User: The target is the 60S ribosomal protein L27 from Microsporidia.

Target sequence: MLFEENTIVVVLKGRFAGKKGIVVSVSEDKNRYTVIGIEKMPKPVKEDMNEKLKQKFLKMKTFIKTYNGGHILATRFKSDIKLSGIDFAKLTSAEERKKVSELVKNTFDNAIKQKKSPWLFSKLKI

Starting nanobody, numbered sequentially along the chain: EVQLVESGGGLVQAGGSLRLSCVASGITVSGRVLAWYRQPPGNERDWVATIYQTRLLYADSVKGRFTVSRDNAKNTLYLQMNSLEPEDTATYYCWDILNDIWGQGTLVTVSS

In silico complex, binder last:
């Protein structure tokens, strides 16, 4: 199945099976799809938590991984989240991947505040 | 009400085989994205296999030894486990990925 950039997908295989993400890069042969997604949403904080624990609970975990098209399932949803200036197809070093991961995390945090692409950040329920 | 119920777990010697069953009610297994996960003692749940339409996807650690299938007439998902190793010891769960419905699990213990 062919997917275009900005398609919101569900991962079918691997560590991140069942997680949602966005296609951000498609290979020229249309066989490989780079997905950024959410591994773990922020947890609610309580008033009696110390500041260190509050920061841990508020921290979203994201992932960046490339999948064959048969390992992801396209949804009808498209992302309105912009990630300009990043070449996801050429992330080869651990340092570059770490920097891009922080940018993705910050972008998702802002998207939640702006209420963009709300289905991406909700629990899977159909 | 939608429910998934696993069965078929037990104690088995290394090199042996077991078949796990996951019986669905309130949904049909046909056409759904269904998966098997396992939780080894003291560890996080690990993905084992996914079935969707004709797609059969397996974790590298079980590929060639485990087979996922379904029987639409019995509304049941199966996991055939062959050549079992002690590392396969875990509680096995079936999961309806898109509806986020889990079974209660069935324990498989593989002794050396």
């Amino acid at each position: 199945m062919l997917f275009e950039e900005n398609t919101i997908v569900v991962v079918l295989k691997g560590r991140f099976a069942g997680k949602k993400g966005i296609v951000v890069s498609v290979s020229e042969d249309k066989n490989r799809y780079t997905v950024i997604g959410i591994e773990k949403m922020p947890k609610p904080v309580k008033e009696d938590m110390n500041e260190k624990l509050k920061q841990k609970f508020l921290k979203m975990k994201t992932f960046i991984k490339t999948y064959n098209g048969g390992h992801i399932l396209a949804t009808r949803f498209k992302s309105d989240i912009k990630l300009s200036g990043i070449d996801f197809a050429k992330l080869t070093s651990a340092e570059e991947r770490k920097k891009v991961s922080e940018l993705v995390k910050n972008t998702f945090d802002n998207a939640i505040k702006q209420k963009k692409s709300p289905w991406l950040f909700s629990k899977l329920k159909i | 009400e939608v429910q998934l119920v696993e069965s078929g777990g037990g104690l088995v010697q290394a090199g042996g085989s077991l078949r796990l069953s996951c019986v669905a009610s309130g949904i049909t297994v046909s056409g759904r994205v269904l998966a098997w996960y396992r939780q080894p003692p003291g560890n996080e749940r690990d993905w084992v296999a996914t079935i969707y339409q004709t797609r059969l996807l397996y974790a590298d650690s079980v590929k060639g030894r485990f087979t996922v299938s379904r029987d639409n007439a019995k509304n049941t998902l199966y996991l055939q486990m062959n050549s079992l190793e002690p590392e396969d010891t875990a509680t096995y769960y079936c999961w309806d990925i898109l509806n986020d419905i889990w079974g209660q699990g069935t324990l498989v213990t593989v002794s050396s």

Expert: All structures and changes in binding discussed here are a model's predictions, not experimental observations.

User: What does R55M do in the binder's CDR2?

Expert: It is expected to reduce affinity, and the variant has no reliable pose. R55 hydrogen-bonds to the backbone of target G70 and I72. Methionine has similar length but no side-chain donor, which probably costs that anchor. The starting design remains the running best.

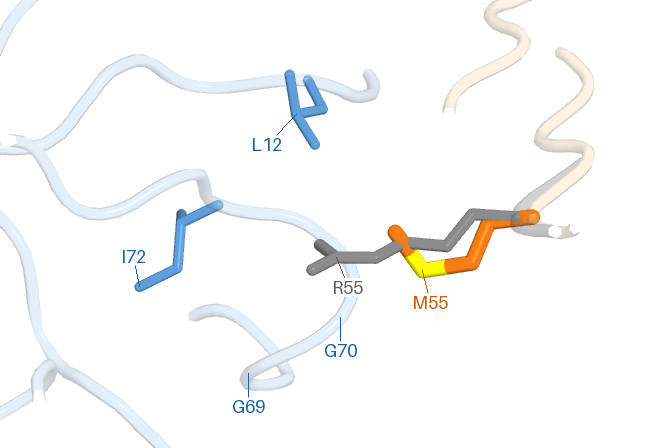
R55M near target G69, G70 and I72, with the old side chain gray, the new one orange and target residues blue. Here and below, any dashes link polar atoms that lie close in one sampled model; a bond that most other predictions lack is treated as absent in the text.

User: What about I97F in CDR3?

Expert: This swap is expected to enhance affinity. I97 only grazes target V10, G18 and L124, whereas F97 packs against V10, L12 and G18. The broad ring likely covers this nonpolar patch more fully. Binder L57 also gains contact with target K13, while binder L98 lets go of V10. I97F carries forward into the running best.

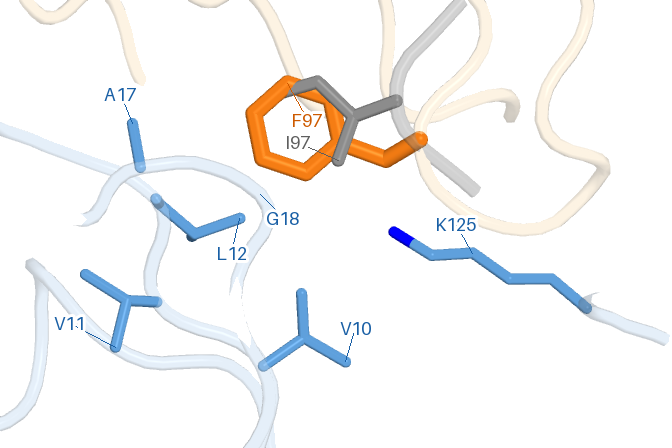
I97F beside target V10, L12 and G18.

User: And F97Y together with L98Y?

Expert: The pair is expected to reduce affinity sharply, with no trustworthy pose. In the running best, F97 rests on target V10, L12 and G18, and L98 brushes K125 and I126. A hydroxyl may be hard to bury at 97, or a ring too bulky at 98, but the effects cannot be separated. Neither is kept.

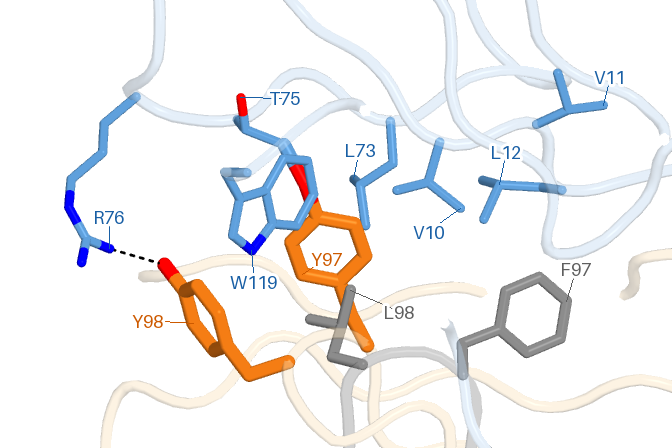
F97Y and L98Y among target V10, L12 and L73.

User: How does V33A in CDR1 fare with N99Q in CDR3?

Expert: Together they are expected to enhance affinity. A33 skims target L12 and L73 just as valine does, and Q99 makes no lasting contact where N99 grazes target I126. Binder R55 gains packing on target G70. The contacts at the swapped positions do not explain the gain, and neither swap can take sole credit. Both join the running best.

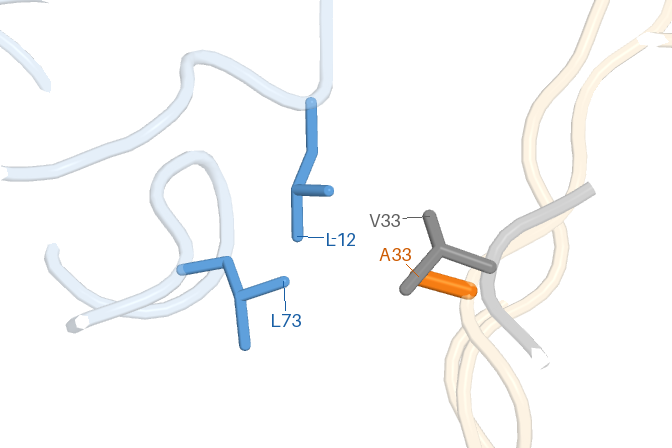
V33A next to target L12 and L73.

User: What happens with Y52I in CDR2?

Expert: Affinity is expected to drop. Y52 lies across target L12 and L73, but isoleucine holds only L73, and binder R55 loses its packing on target G70. A flat ring seems to span these leucines better than a branched chain, so Y52 stays.

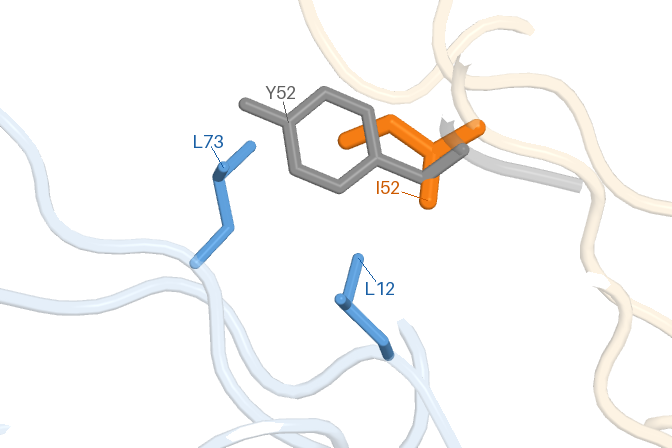
Y52I by target L12 and L73.

User: What about L98P in CDR3?

Expert: It is expected to reduce affinity greatly, and no dependable pose emerges. L98 only brushes target L73 here, so lost packing hardly accounts for that. Proline restricts the backbone and removes its amide hydrogen, which may distort the loop. The swap is dropped.

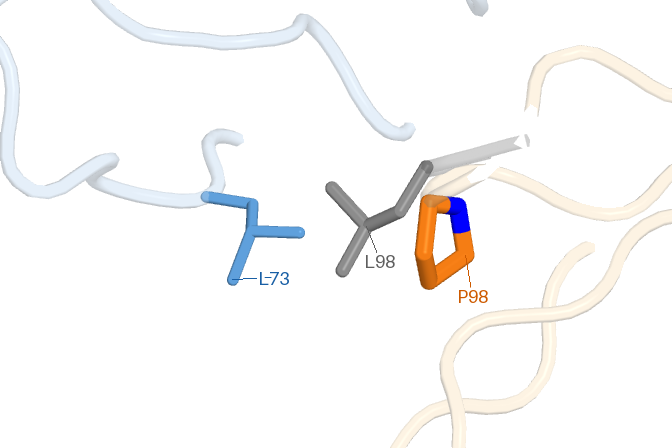
L98P laid onto the earlier design's pose, near target L73.

User: And A33W in CDR1?

Expert: A large reduction in affinity is expected, again without a reliable pose. A33 lightly touches target L12 and L73, which binder Y52 already covers. There is probably too little room for an indole ring. The running best keeps alanine.

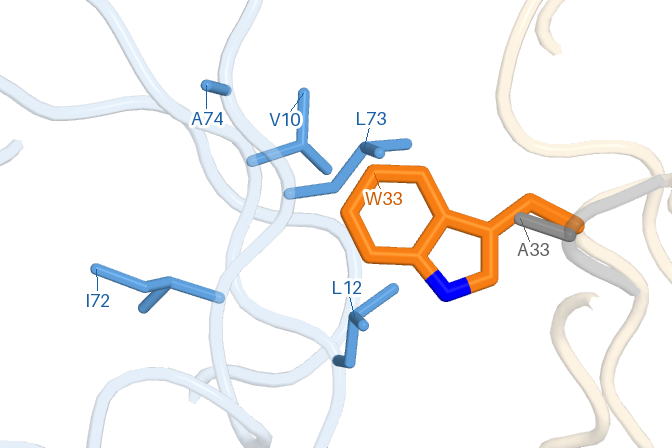
A33W laid onto the earlier design's pose, among target L12, I72 and L73.

User: What does A33R do alongside W95K in CDR3?

Expert: This variant is expected to reduce affinity severely, and its placement is uncertain. A33 sits beside target L12 and L73, while W95 lies against G18, whose missing side chain lets a ring approach the backbone. Long, charged side chains may suit neither spot, though the blame cannot be divided. Both are discarded.

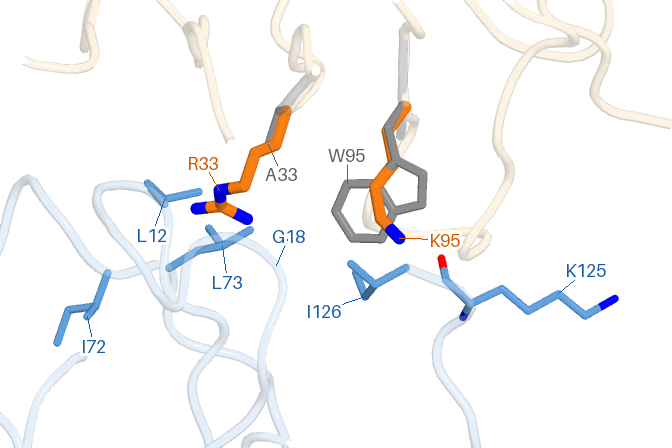
A33R and W95K laid onto the earlier design's pose, near target L12, G18 and L73.

User: What if F97I restores the original residue?

Expert: The reversal is expected to reduce affinity substantially. Phenylalanine's close packing on target V10, L12 and G18 fades to glancing contact with isoleucine. This suggests that the patch needs the ring's size and shape as well as nonpolar character. F97 stays.

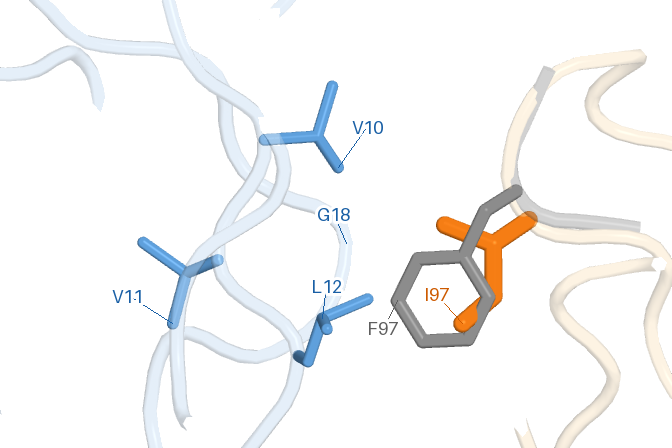
F97I facing target V10, L12 and G18.

User: How about D100E in CDR3?

Expert: It is expected to enhance affinity greatly. D100 merely grazes target K123 and L124. E100 packs on target K20 and K123, forms a salt bridge with K20, and hydrogen-bonds to K123 through its own backbone and to the backbone of L124. The charge is unchanged, so the extra methylene probably supplies the needed reach.

Elsewhere, binder R32 gains a hydrogen bond to the backbone of target I126, binder L98 pairs backbones with target K125, and binder Y37 packs on target A17. Binder L57 loses target K13. With D100E, the new running best appears to hold the target's C-terminal tail more closely.

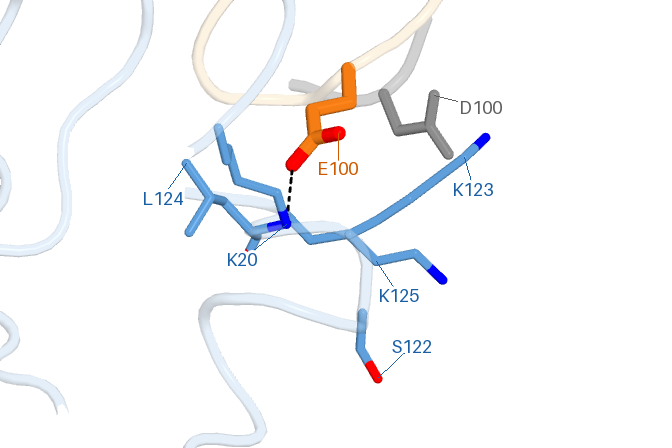
D100E near target K20, K123 and L124.

User: What does Y58N do in CDR2?

Expert: It is expected to leave affinity about the same. Y58 only skims target K13, and asparagine makes no consistent contact, so this position seems peripheral. The running best retains Y58.

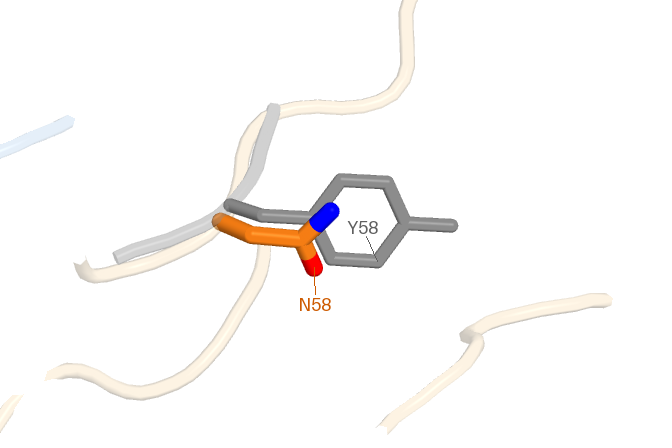
Y58N, with no target residue close enough to be drawn.

User: And F97I combined with E100Y?

Expert: Affinity is expected to fall steeply. I97 keeps target V10 but loses L12 and G18. Y100 packs on target K20 and L124, without glutamate's salt bridge or hydrogen bonds. Binder L98 picks up V10, but hydrogen bonds from binder R32, Y37 and L98 to the backbone of target I126, G18 and K125, respectively, disappear. F97I is already unfavorable alone, so the share due to E100Y is unclear. Neither is kept.

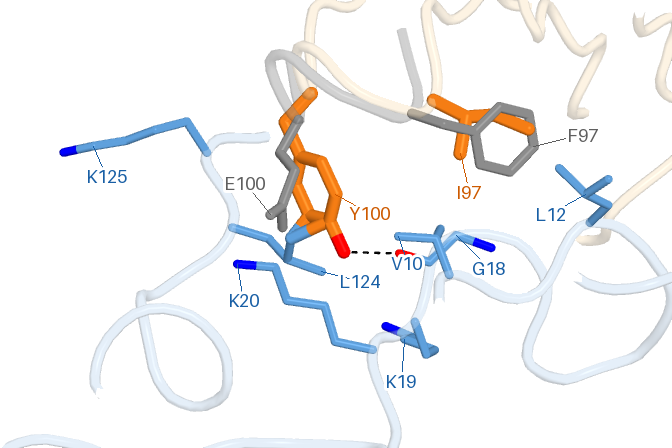
F97I and E100Y near target V10, L12, G18, K20 and L124.

User: What about L57I in CDR2 with L98Q in CDR3?

Expert: These swaps are expected to reduce affinity considerably. I57 keeps target H71 but trades L12 for K13. L98 packs on target L73 and I126 and pairs with the backbone of K125 and I126, whereas Q98 only brushes L124. Binder R32 and Y37 lose hydrogen bonds to target I126 and G18, and binder Q99 leaves target K125. A polar amide may fit poorly between nonpolar residues, but L57I could contribute too. Both are dropped.

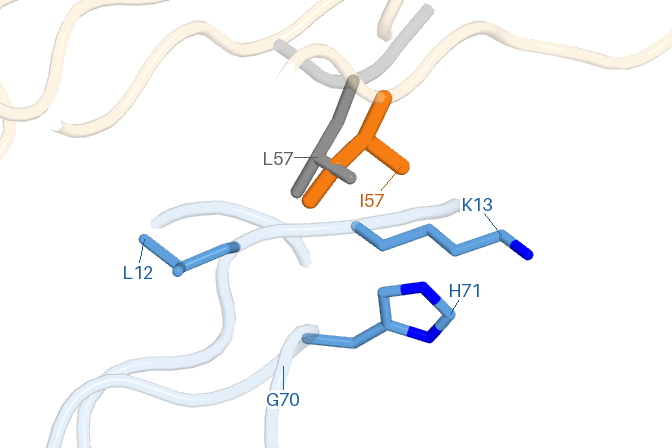
L57I beside target L12, K13 and H71.

User: How does Y52L fare?

Expert: It is expected to reduce affinity markedly. Leucine makes only faint contact with target L12 and L73, where tyrosine packs closely. Binder R32 also loses its bond to target I126, and binder L98 loses both its packing on L73 and its backbone bond with target K125. As with isoleucine, an aliphatic chain seems a poor substitute for the ring. Y52 remains.

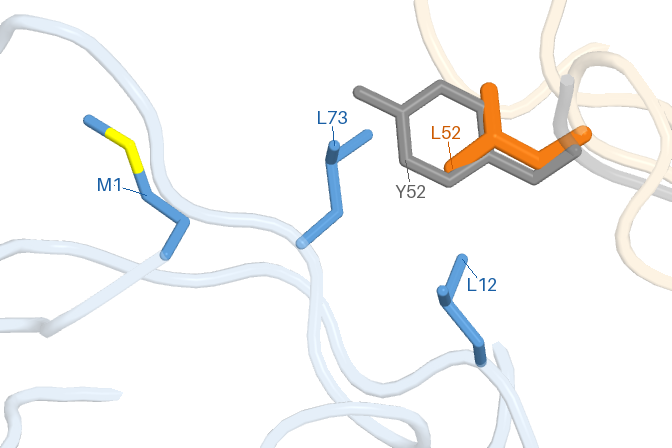
Y52L near target M1, L12 and L73.

User: And L98V?

Expert: Lower affinity is expected. Valine just grazes target L124, giving up leucine's packing on L73 and I126 and its backbone pairing with the tail. Binder R32, Q99 and E100 also lose their bond to target I126, packing on K125 and packing on K20, respectively. Valine is probably too short to bridge the site, so L98 stays.

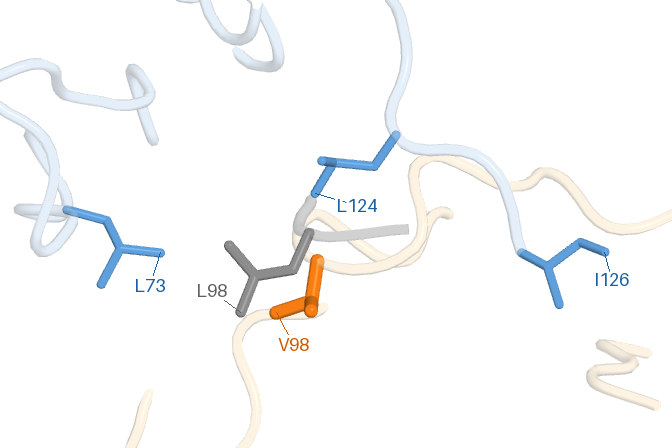
L98V among target L73, L124 and I126.

User: What happens with Y52H?

Expert: Affinity is expected to be essentially unchanged. Histidine touches target L12 and L73 only lightly, much as leucine does, so those contacts do not explain the different outcome. Its flat ring may preserve the local arrangement, since the binder's other contacts survive. The running best keeps tyrosine.

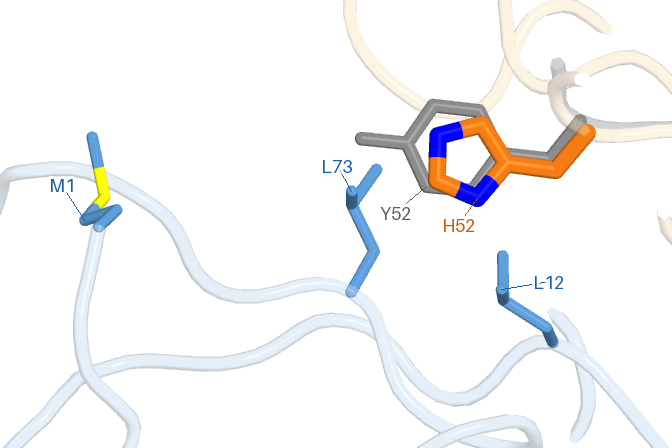
Y52H near target M1, L12 and L73.

User: What about F97P?

Expert: This swap is expected to reduce affinity heavily. Proline only grazes target V10 and L73, abandoning phenylalanine's packing on V10, L12 and G18. Neighboring binder L98 loses its backbone bonds with target K125 and I126, and binder R32 loses I126 too. Proline likely both uncovers the patch and bends CDR3 unfavorably. F97 is retained.

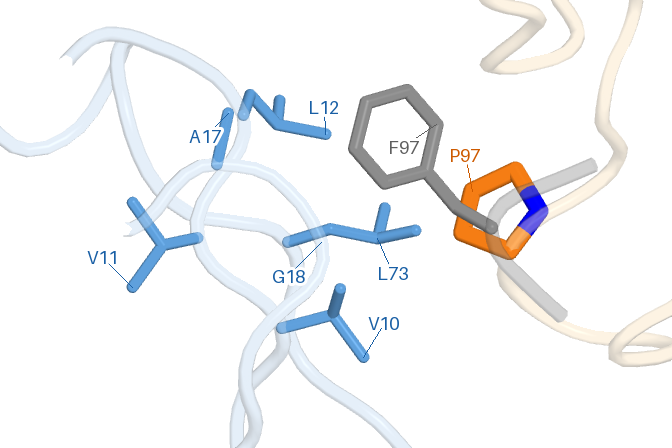
F97P by target V10, L12, G18 and L73.

User: And L98H?

Expert: It is expected to reduce affinity. Histidine still packs on target I126 but loses L73 and the backbone pairing with K125 and I126. Binder R32 and Q99 also release the tail. A rigid, polar ring seems to fit here less well than leucine, which stays.

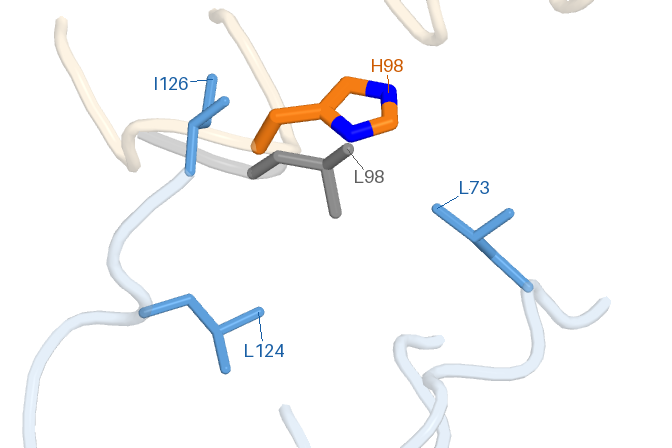
L98H among target L73, L124 and I126.

User: Which design comes out best overall?

Expert: The one carrying V33A, I97F, N99Q and D100E. It is expected to have much higher affinity than the start, and its interface is predicted with confidence.

Its sequence: EVQLVESGGGLVQAGGSLRLSCVASGITVSGRALAWYRQPPGNERDWVATIYQTRLLYADSVKGRFTVSRDNAKNTLYLQMNSLEPEDTATYYCWDFLQEIWGQGTLVTVSS

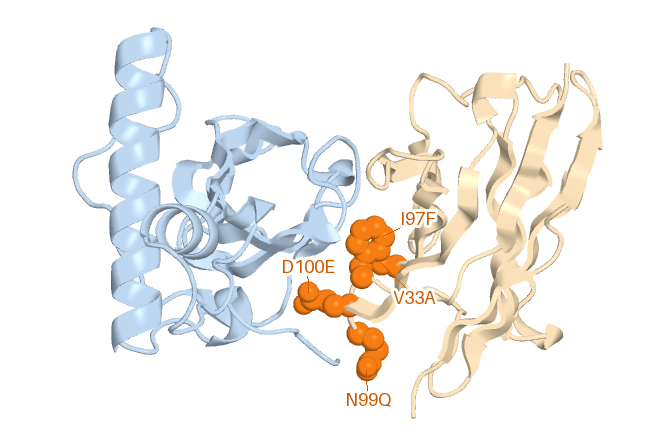
The whole final complex, with the target pale blue, the binder pale orange and side chains that differ from the start as orange spheres.

User: What does this target want from a binder?

Expert: The predictions favor close nonpolar cover over target V10, L12, G18 and L73. That means phenylalanine at binder 97, a flat ring such as tyrosine or histidine at 52, and a small residue at 33. At the target's tail, they favor leucine at binder 98, bridging L73 and I126 while pairing backbones, and glutamate at 100, long enough to reach target K20. Binder R55 supplies a hydrogen bond to the backbone of target G70, and binder R32 to that of I126.

Binder Y37, W47, T50, L57 and W95 line the target's stretch from L12 to G18, and binder E44 forms a salt bridge with target K40, though none of these is varied alone. Binder 58 appears tolerant.

The predictions disfavor proline at binder 97 or 98, isoleucine at 97, valine or histidine at 98, the shorter aspartate at 100, aliphatic side chains at 52, tryptophan at 33 and methionine at 55.